# Minibinder design against a nuclear transport factor 2 family protein

The target was a nuclear transport factor 2 family protein from Bacteroidota.

Target sequence: MTTLKENVHTLNNLIISHDTLKAMELFYAHDVQMQENEDSPRQGKEACIEHEKMILDLFDLDYILIDQAINEAGNVVFSEWEMNFTNKETGKSSKRIQVSVQHWHEGLIESEKFYYNRSPKKM

Starting binder sequence: MNFNFAQKLLSKDTIKELPKAGKSGNAKEKIKKIIKKAAKESGEDLDEEEIPELAEKIEEILKKHSSPDELKKEIKKVVITFYIDN

The predicted pose of the binder on its target:
């Protein structure tokens, strides 16, 4: 039996090693719900993987784990990530600091919500 | 509301309208008009450089793709790229 901490360690390593699709395949529940900020949620593992594939087709992505808190009693994981995007077409680089809040159940992620600032419009 | 803007651009009505705009002799200007309408209706504040950039990318998509599903997929890629790069 794997603990939440052990599963999260495996998940982190897959993300850092550029294996996010494998991480999603291993750890997302079939009926997972994924939400970014105030956007409408994305429902289902297949839809979430399809969205991730589209991002990976467009960008190279590097993740740096900044901080993480695991509430084992509540099965909730808070992760702060630095994401570095490189546009494959143009070479333009972008950085996002993002917090993920995951609710786990029986070794799987049943929901994940992402929080990050969108680029402000300056005048 | 970035999602609302993408939702407006990917709506059934817009996906029907875009090929007609793309075939006109004034395609880029008509596509800009569609983008401005979607931005206004969704509360997205696009500046005067962003609208032509999006219009050009959508015009290129319209030259290569005609099915509604293909248009939605390719326009979604353009919107995703726009929000990550900006």
């Amino acid at each position: 039996m794997t603990t939440l901490k052990e599963n999260v360690h495996t998940l982190n390593n897959l993300i850092i090693s550029h294996d996010t699709l494998k991480a999603m395949e291993l750890f997302y529940a079939h009926d997972v719900q994924m939400q970014e900020n105030e956007d409408s949620p994305r429902q289902g593992k297949e839809a979430c993987i399809e969205h991730e594939k589209m991002i990976l087709d467009l960008f190279d992505l590097d993740y740096i784990l900044i901080d993480q808190a695991i509430n084992e009693a509540g099965n909730v994981v808070f992760s702060e990530w630095e994401m570095n995007f490189t546009n494959k077409e143009t070479g333009k680089s972008s950085k996002r600091i993002q917090v993920s809040v995951q609710h786990w159940h029986e070794g799987l992620i049943e929901s994940e919500k992402f929080y990050y600032n969108r680029s402000p419009k300056k005048m | 509301m970035n999602f609302n803007f993408a939702q407006k651009l990917l709506s059934k009505d817009t996906i029907k309208e875009l090929p007609k705009a793309g075939k006109s002799g004034n395609a880029k200007e008509k596509i800009k008009k569609i983008i401005k309408k979607a931005a206004k209706e969704s509360g997205e504040d696009l500046d005067e450089e962003e609208i032509p950039e999006l219009a050009e990318k959508i015009e290129e998509i319209l030259k290569k793709h005609s099915s509604p599903d293909e248009l939605k997929k390719e326009i979604k890629k353009v919107v995703i790229t726009f929000y990550i790069d900006n």

Nothing was measured in the lab: every structure and every effect described here was computed.

Round 1. The binder substitutions Phe3→Ala, Asp45→Gln, Glu50→Lys and Ile84→Trp were together predicted to diminish binding, and were dropped. Ala3, in helix 1, only grazed target Asp39 and Ser40, against which the phenylalanine had rested. Lys50 gave up a salt bridge to target Lys121, and Gln45 made no lasting contact. Trp84, in helix 5, reached more hydrophobic residues around target Phe59 and Phe85 but lost a backbone hydrogen bond to Ser94.

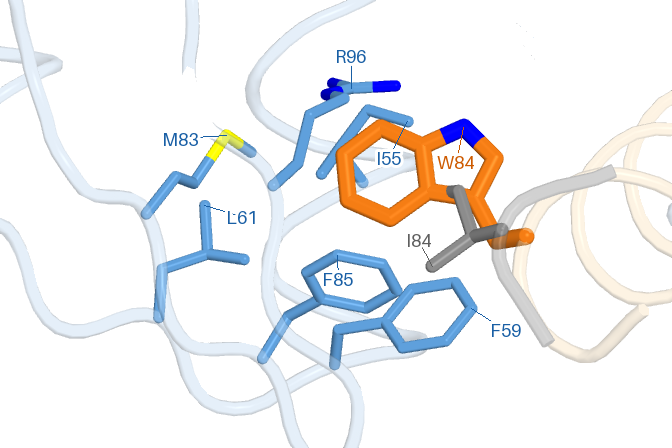
Ile84→Trp near Ile55, Phe59 and Phe85, with the old side chain in gray, the new one in orange and target residues in blue. Here and below, any dashes link polar atoms that lie close in one sampled model; a bond that most other predictions lack is treated as absent in the text.

Round 2. With Glu44→Arg and Thr81→Ile, predicted affinity fell, so the parent sequence stayed. Ile81 added target Leu58 to the threonine's contact with Phe59. However, loop residue 44, previously unengaged, now put a positive charge near target Arg118, and the salt bridges to target Lys121 and Asp57 disappeared. Repulsion may have outweighed the extra packing.

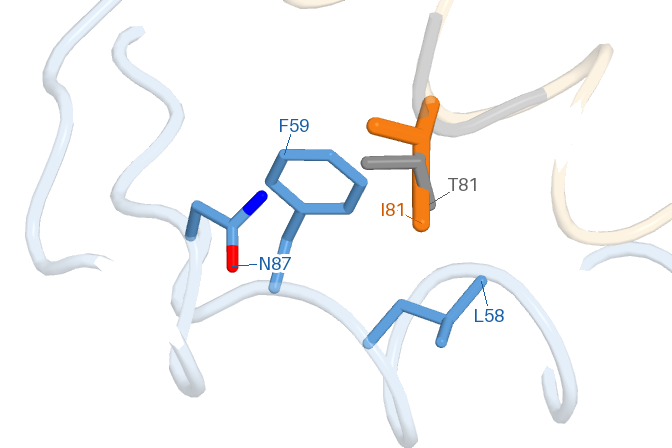
Thr81→Ile with target Leu58, Phe59 and Asn87.

Round 3. Phe3→Tyr, Asp45→Ser, Lys77→Thr and Ile84→Leu were expected to hurt and were not kept. The binder shifted, taking Tyr3 over to target Arg42, His51 and Met54. The short Thr77 lost the lysine's packing on target Met54 and Leu58 and its salt bridge to Asp57. Leu84 still met both target phenylalanines, but its backbone bonded to Arg96 instead of Ser94.

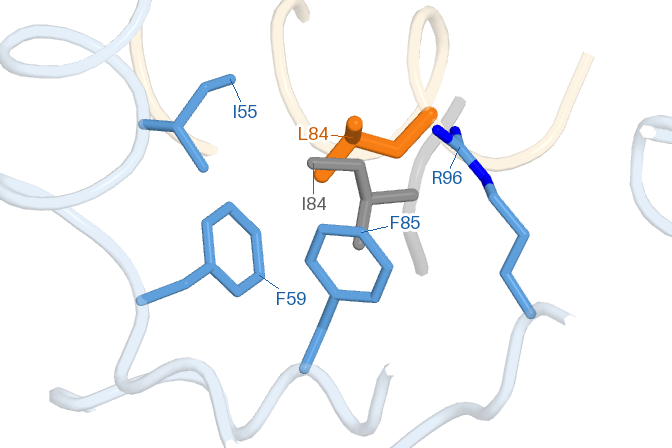
Ile84→Leu with target Ile55, Phe59, Phe85 and Arg96.

Round 4. Ile80→Phe with Ile84→Met was predicted to be strongly deleterious and was discarded. In the parent sequence, these isoleucines sat a helical turn apart, Ile80 against target His51, Met54 and Leu58, and Ile84 against Phe59 and Phe85. The variant could not be placed reliably, so a poorer fit to this largely hydrophobic surface was only a guess.

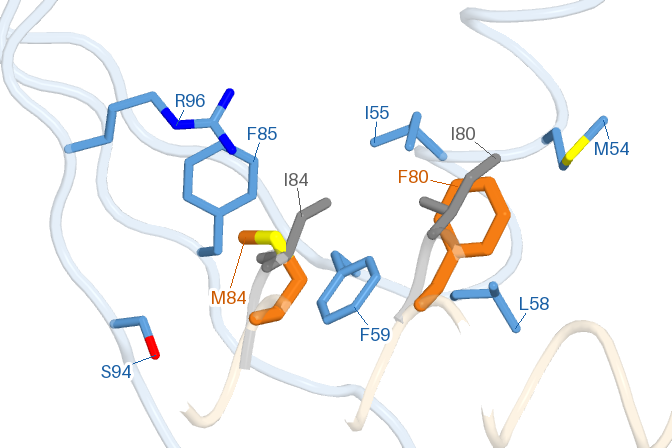
Ile80→Phe and Ile84→Met with target Met54, Leu58, Phe59 and Phe85.

Round 5. Glu44→Lys and Lys76→Val lowered predicted affinity, leaving the parent sequence unchanged. Val76 preserved the contact with target Met54. Lys44 formed a salt bridge to target Asp39 but also lay near Arg118, while binder Phe3 came away from target Asp39 and Ser40. As in round 2, a positive charge at position 44 may have been poorly placed.

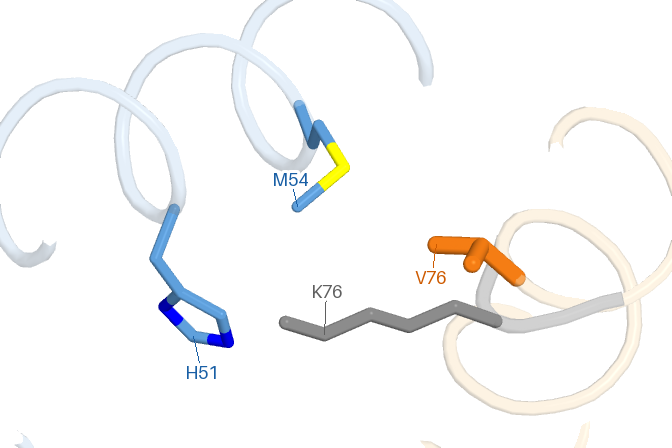
Lys76→Val with target His51 and Met54.

Round 6. Thr81→Leu and Ile84→Trp were predicted to diminish binding and were set aside. Both original residues had touched target Phe59, and both replacements were larger. Crowding was possible, but no dependable model of the complex emerged to show it.

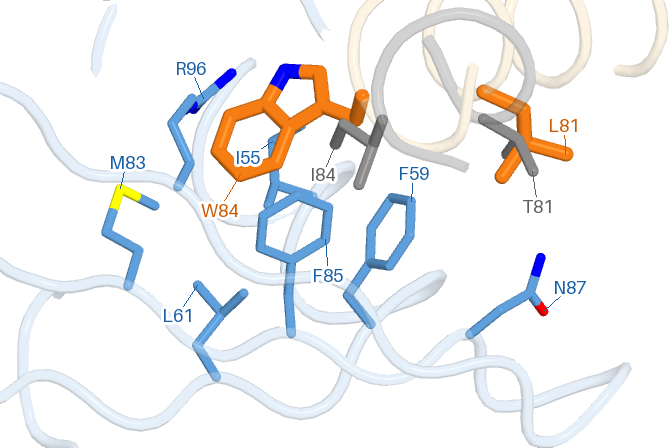
Thr81→Leu and Ile84→Trp with target Ile55, Phe59, Phe85 and Asn87.

Round 7. Phe3→Arg and Lys73→Tyr were predicted to boost binding, and this design became the parent sequence. Tyr73, in helix 5, packed against target Met54, which the lysine had only brushed; aromatic rings often pair well with methionine. Arg3 lay against target Asp39 and Arg42, despite sharing the latter's charge. The gain came even though binder Lys77 lost its salt bridge to target Asp57, suggesting that this pairing was dispensable.

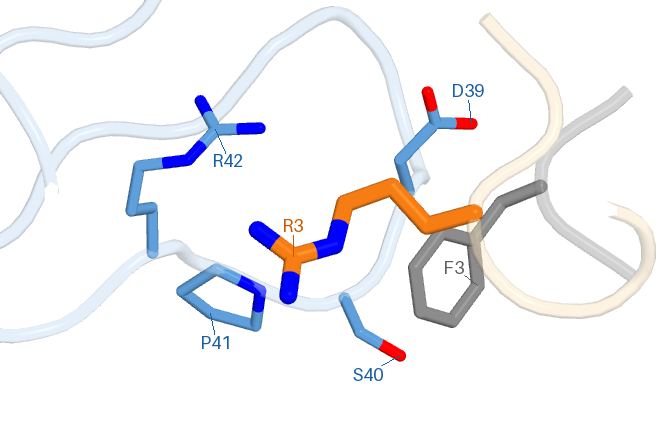
Phe3→Arg with target Asp39, Ser40, Pro41 and Arg42.

Round 8. Met1→Asp, Lys76→Ile, Thr81→Tyr and Asp85→Glu made predicted affinity fall sharply, and none was retained. In the parent sequence, Met1 had made only glancing contacts, while Lys76 and Thr81 covered target Met54 and Phe59. Asp85 had hydrogen-bonded to target Asn87 and, through the backbone, to Lys92. The variant's position on the target was too uncertain to reveal which change mattered.

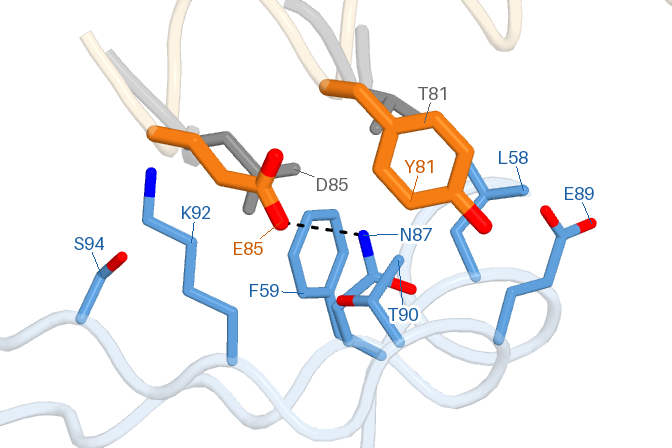
Thr81→Tyr and Asp85→Glu with target Leu58, Phe59, Asn87 and Lys92.

Round 9. Met1→Gly and Asn2→Pro were expected to help and were carried forward. Gly1 replaced the methionine's loose contacts with a backbone hydrogen bond to target Asp39, while Pro2 touched the target only lightly. Binder Arg3 gained hydrogen bonds involving the backbone at target Asp39 and Pro41, although binder Asn86 lost one to target Ser119. A small first residue and a proline at the start of helix 1 may have let the N-terminus settle against this target loop.

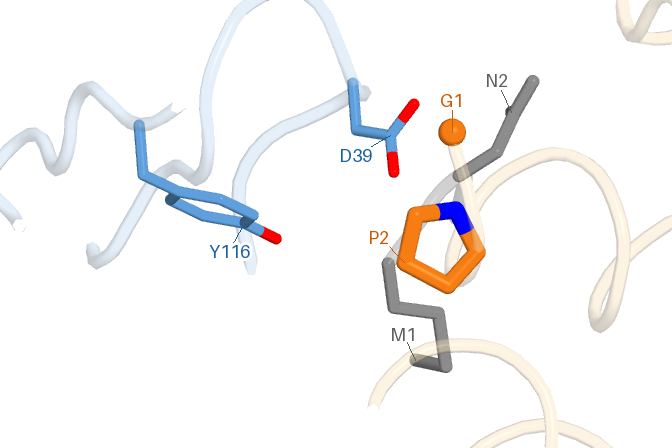
Met1→Gly and Asn2→Pro with target Asp39 and Tyr116, the old binder overlaid on the new pose.

Round 10. Gly1→Lys and Ile84→His were predicted to diminish binding greatly and were rejected. The binder moved, Lys1 made no lasting contact, and Arg3 lost its hydrogen bonds to target Asp39, Ser40 and Pro41. The more polar His84 stayed against target Phe59 and Phe85 but lacked the backbone bond to Ser94. Both ends of the binder thus appeared less well anchored.

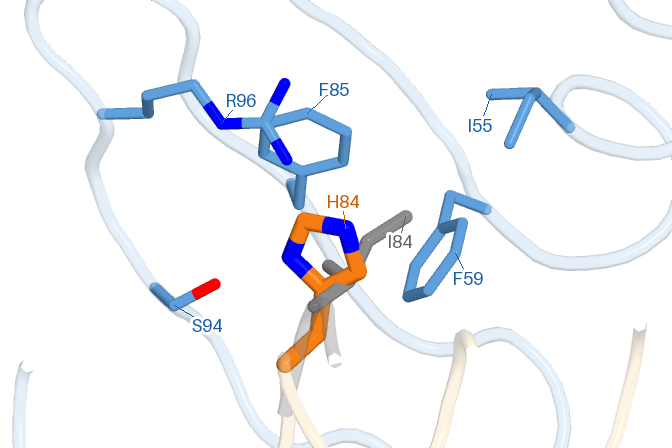
Ile84→His with target Phe59, Phe85 and Ser94.

Round 11. The combination of Gln7→Leu, Asp47→Gln, Ile80→Leu and Ile84→Arg was expected to hurt badly, and the parent sequence stood. Gln7 had hydrogen-bonded to target Ser40, Asp47 had paired with target Lys121, and the isoleucines had covered the hydrophobic patch. No trustworthy pose was obtained. Placing a charged arginine against the target's phenylalanines was one plausible cost.

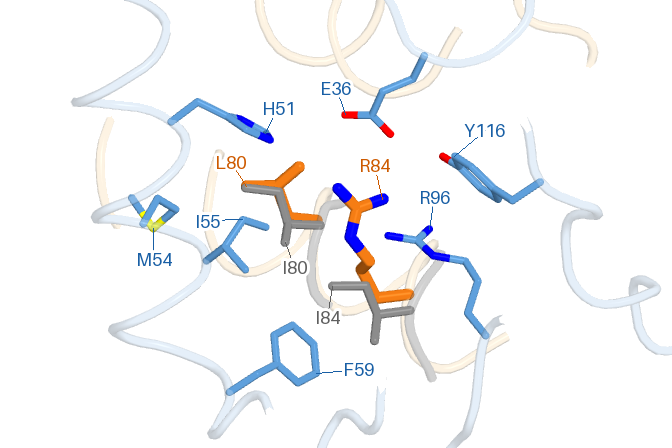
Ile80→Leu and Ile84→Arg with target His51, Met54, Phe59 and Arg96.

Round 12. Predicted affinity rose with Glu53→His, Glu59→Leu, Lys76→Glu and Thr81→Val, and all four entered the parent sequence. Glu76 kept the packing on target Met54 and added a salt bridge to Arg42. Val81, similar in shape to threonine but nonpolar, contacted target Leu58 as well as Phe59, and binder Ile80 now reached target Ile55. Binder positions 53 and 59, in helix 4, had no steady contacts before or after, so helix 5 seemed the likelier source of the gain.

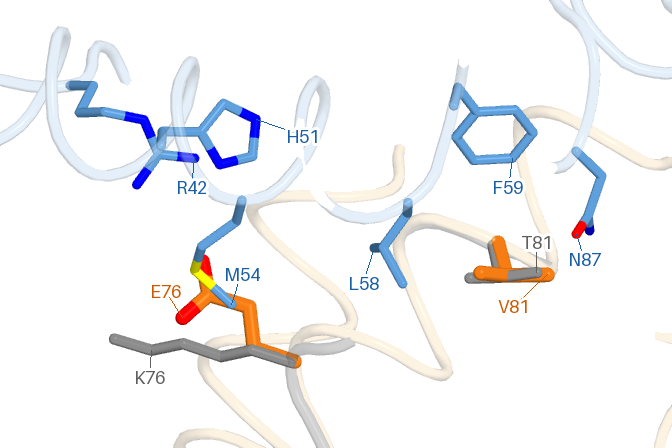
Lys76→Glu and Thr81→Val with target Arg42, Met54, Leu58 and Phe59.

Round 13. Gly1→Ser, Asn4→Lys, Asp45→Asn and Asp47→Glu were predicted to be deleterious and were not adopted. Ser1 still hydrogen-bonded to target Asp39, and positions 45 and 47 stayed unengaged. Asn4 had made hydrogen bonds to target Asp39 and Ser40, whereas Lys4 hardly reached either, and binder Arg3 and Gln7 also lost bonds to that loop. A short hydrogen-bonding side chain probably suited position 4 better.

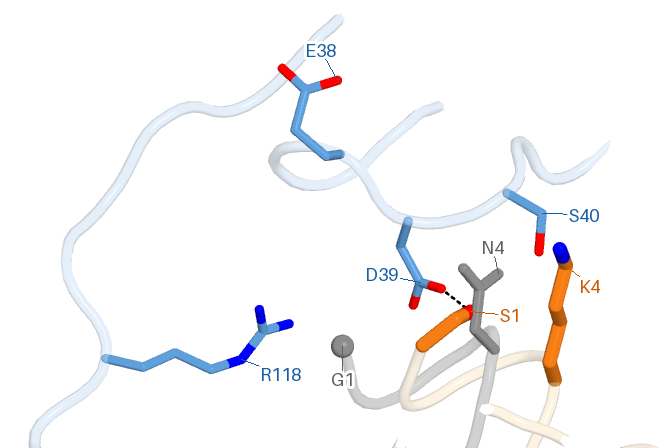
Gly1→Ser and Asn4→Lys with target Asp39 and Ser40.

Round 14. Pro2→Ile, Arg3→His, Glu44→Ser and Ile84→Phe brought a large fall in predicted affinity and were dropped. Ile2 gained a backbone bond to target Asp39, and His3 traded the arginine's bonds to the target Ser40 and Pro41 backbone for one to Arg42. Ser44 lost the salt bridge that Glu44 had by now formed with target Arg118. Phe84 added target Ile55 but lost the backbone bond to Ser94, and binder Glu76 parted from target Arg42.

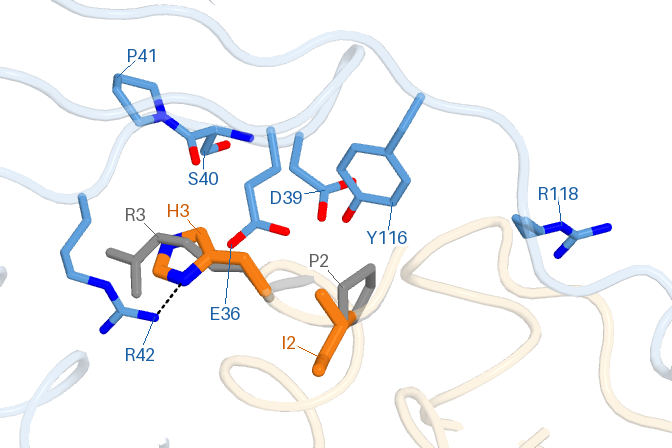
Pro2→Ile and Arg3→His with target Asp39, Ser40, Pro41 and Arg42.

Round 15. Arg3→Leu and Glu76→Gln were predicted to be strongly deleterious, so the parent sequence remained. Leu3 held on to target Asp39 alone, having no polar side chain to bond with the backbone of Ser40 and Pro41. The neutral Gln76 still packed on target Met54 but could not form the salt bridge to Arg42. Neither position now engaged that arginine, which may have loosened the interface.

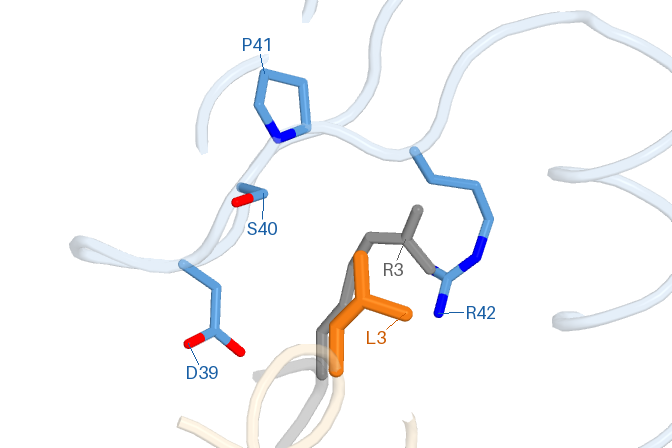
Arg3→Leu with target Asp39, Ser40, Pro41 and Arg42.

Round 16. Pro2→Leu and Arg3→His were predicted to be neutral and did not displace the parent sequence. Leu2 made a backbone bond to target Asp39, and His3 packed along the same loop and hydrogen-bonded to Arg42, perhaps offsetting the loss of binder Glu76's salt bridge there. Because these contacts resembled those of round 14, that round's decline more likely came from Ser44, Phe84 or both.

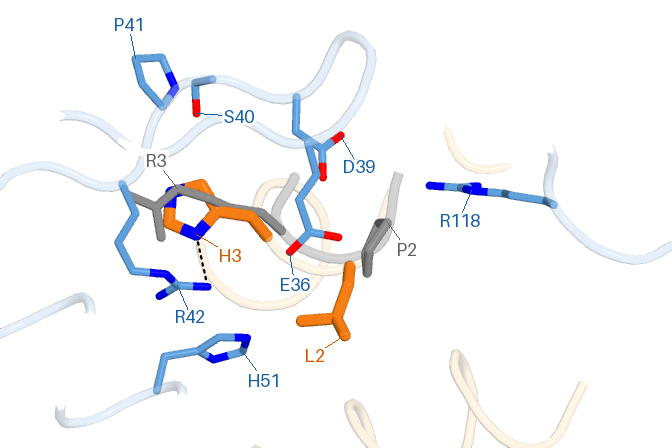
Pro2→Leu and Arg3→His with target Asp39, Ser40 and Arg42.

Round 17. Asn4→Asp, Gln7→Leu, Glu50→Asn and Pro52→Lys were predicted to be beneficial and gave a new parent sequence. Asp4 kept the hydrogen bonds to target Ser40, though it lost the backbone bond to Asp39 and sat near that residue's negative charge. Leu7 gave up its bond to target Ser40, Asn50 only skimmed target Lys121, and Lys52 made no steady contact. Binder Pro2 gained packing on target Arg118, but the contacts did not clearly explain the improvement. Removing a proline from helix 4 may have steadied the binder itself.

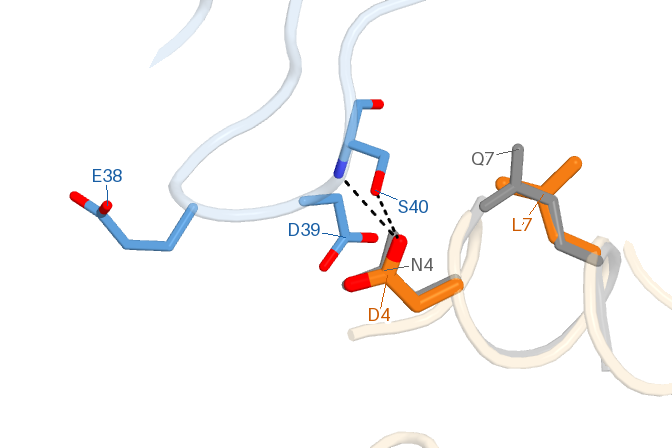
Asn4→Asp and Gln7→Leu with target Glu38, Asp39 and Ser40.

Round 18. Asp4→Glu, Leu7→Arg, Glu76→Arg and Lys77→Ala were expected to hurt and were discarded. Glu4 still bonded to the target loop and Arg7 remained peripheral, but binder Gly1 and Arg3 lost hydrogen bonds to target Asp39 and Ser40. The charge reversal at position 76 removed the salt bridge to target Arg42. Ala77 touched target Leu58 but no longer Met54, suggesting that the lysine's long carbon chain had been useful for packing.

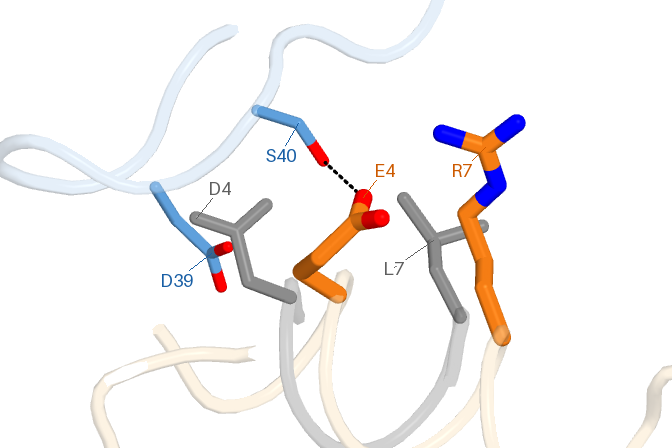
Asp4→Glu and Leu7→Arg with target Asp39 and Ser40.

Round 19. Pro2→Ala, Leu7→Ile, Tyr83→Phe and Asp85→Glu left predicted affinity about the same, and the parent sequence was kept. Ala2 exchanged packing on target Arg118 for a backbone bond to Asp39, Phe83 moved into contact with Arg118, and Ile7 stayed marginal. Glu85 preserved the hydrogen bond to target Asn87, but backbone bonds to target Lys92 and Ser94 were lost. These gains and losses may have cancelled out.

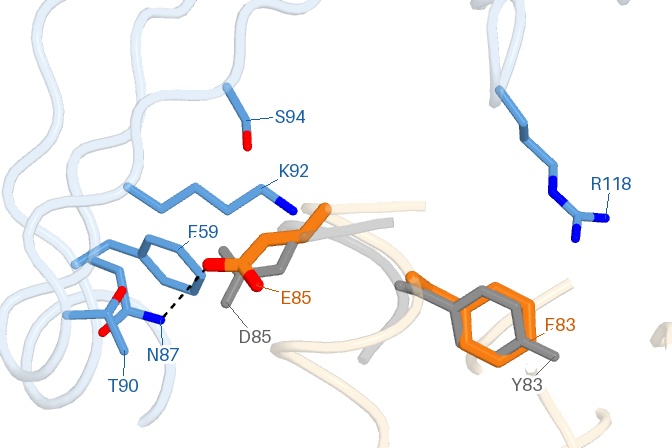
Tyr83→Phe and Asp85→Glu with target Phe59, Asn87, Lys92 and Arg118.

The best design came from round 17 and combined the substitutions of rounds 7, 9, 12 and 17. It was predicted to bind far better than the starting sequence, with a confidently modelled interface.

Final binder sequence: GPRDFALKLLSKDTIKELPKAGKSGNAKEKIKKIIKKAAKESGEDLDEENIKHLAEKILEILKKHSSPDELKYEIEKVVIVFYIDN

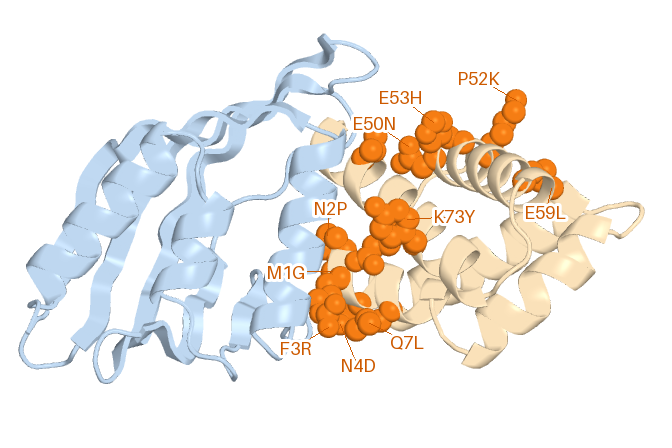
The whole final complex, with the target in pale blue, the binder in pale orange and side chains that differ from the start as orange spheres.

No substitution was tested alone, so the preferences at individual positions remained inferences. The predictions favored a binder whose helix 5 covered the target's hydrophobic patch of Met54, Ile55, Leu58, Phe59 and Phe85. Binder Ile80, Val81 and Ile84 formed the core, flanked by the Tyr73 ring and the long chain of Lys77. Every design that replaced Ile84, whether with an aliphatic, aromatic or charged residue, had lower predicted affinity, as did both that replaced Ile80 and all with a residue larger than valine at position 81. At the helix's end, an acidic residue at position 85 hydrogen-bonded to target Asn87.

The predictions also favored a close, polar fit between the binder's N-terminus and the target loop from Asp39 to Arg42: glycine at position 1, a hydrogen-bonding arginine or histidine at position 3, and a short aspartate or asparagine at position 4. Positions 2 and 7 appeared more tolerant. Around the edge, binder Glu76 and Glu44 complemented target Arg42 and Arg118. The changes to avoid, according to the predictions, were replacing the core isoleucines, putting lysine at position 1 or 4, using a purely nonpolar side chain at position 3, and placing positive charge at position 44 or 76.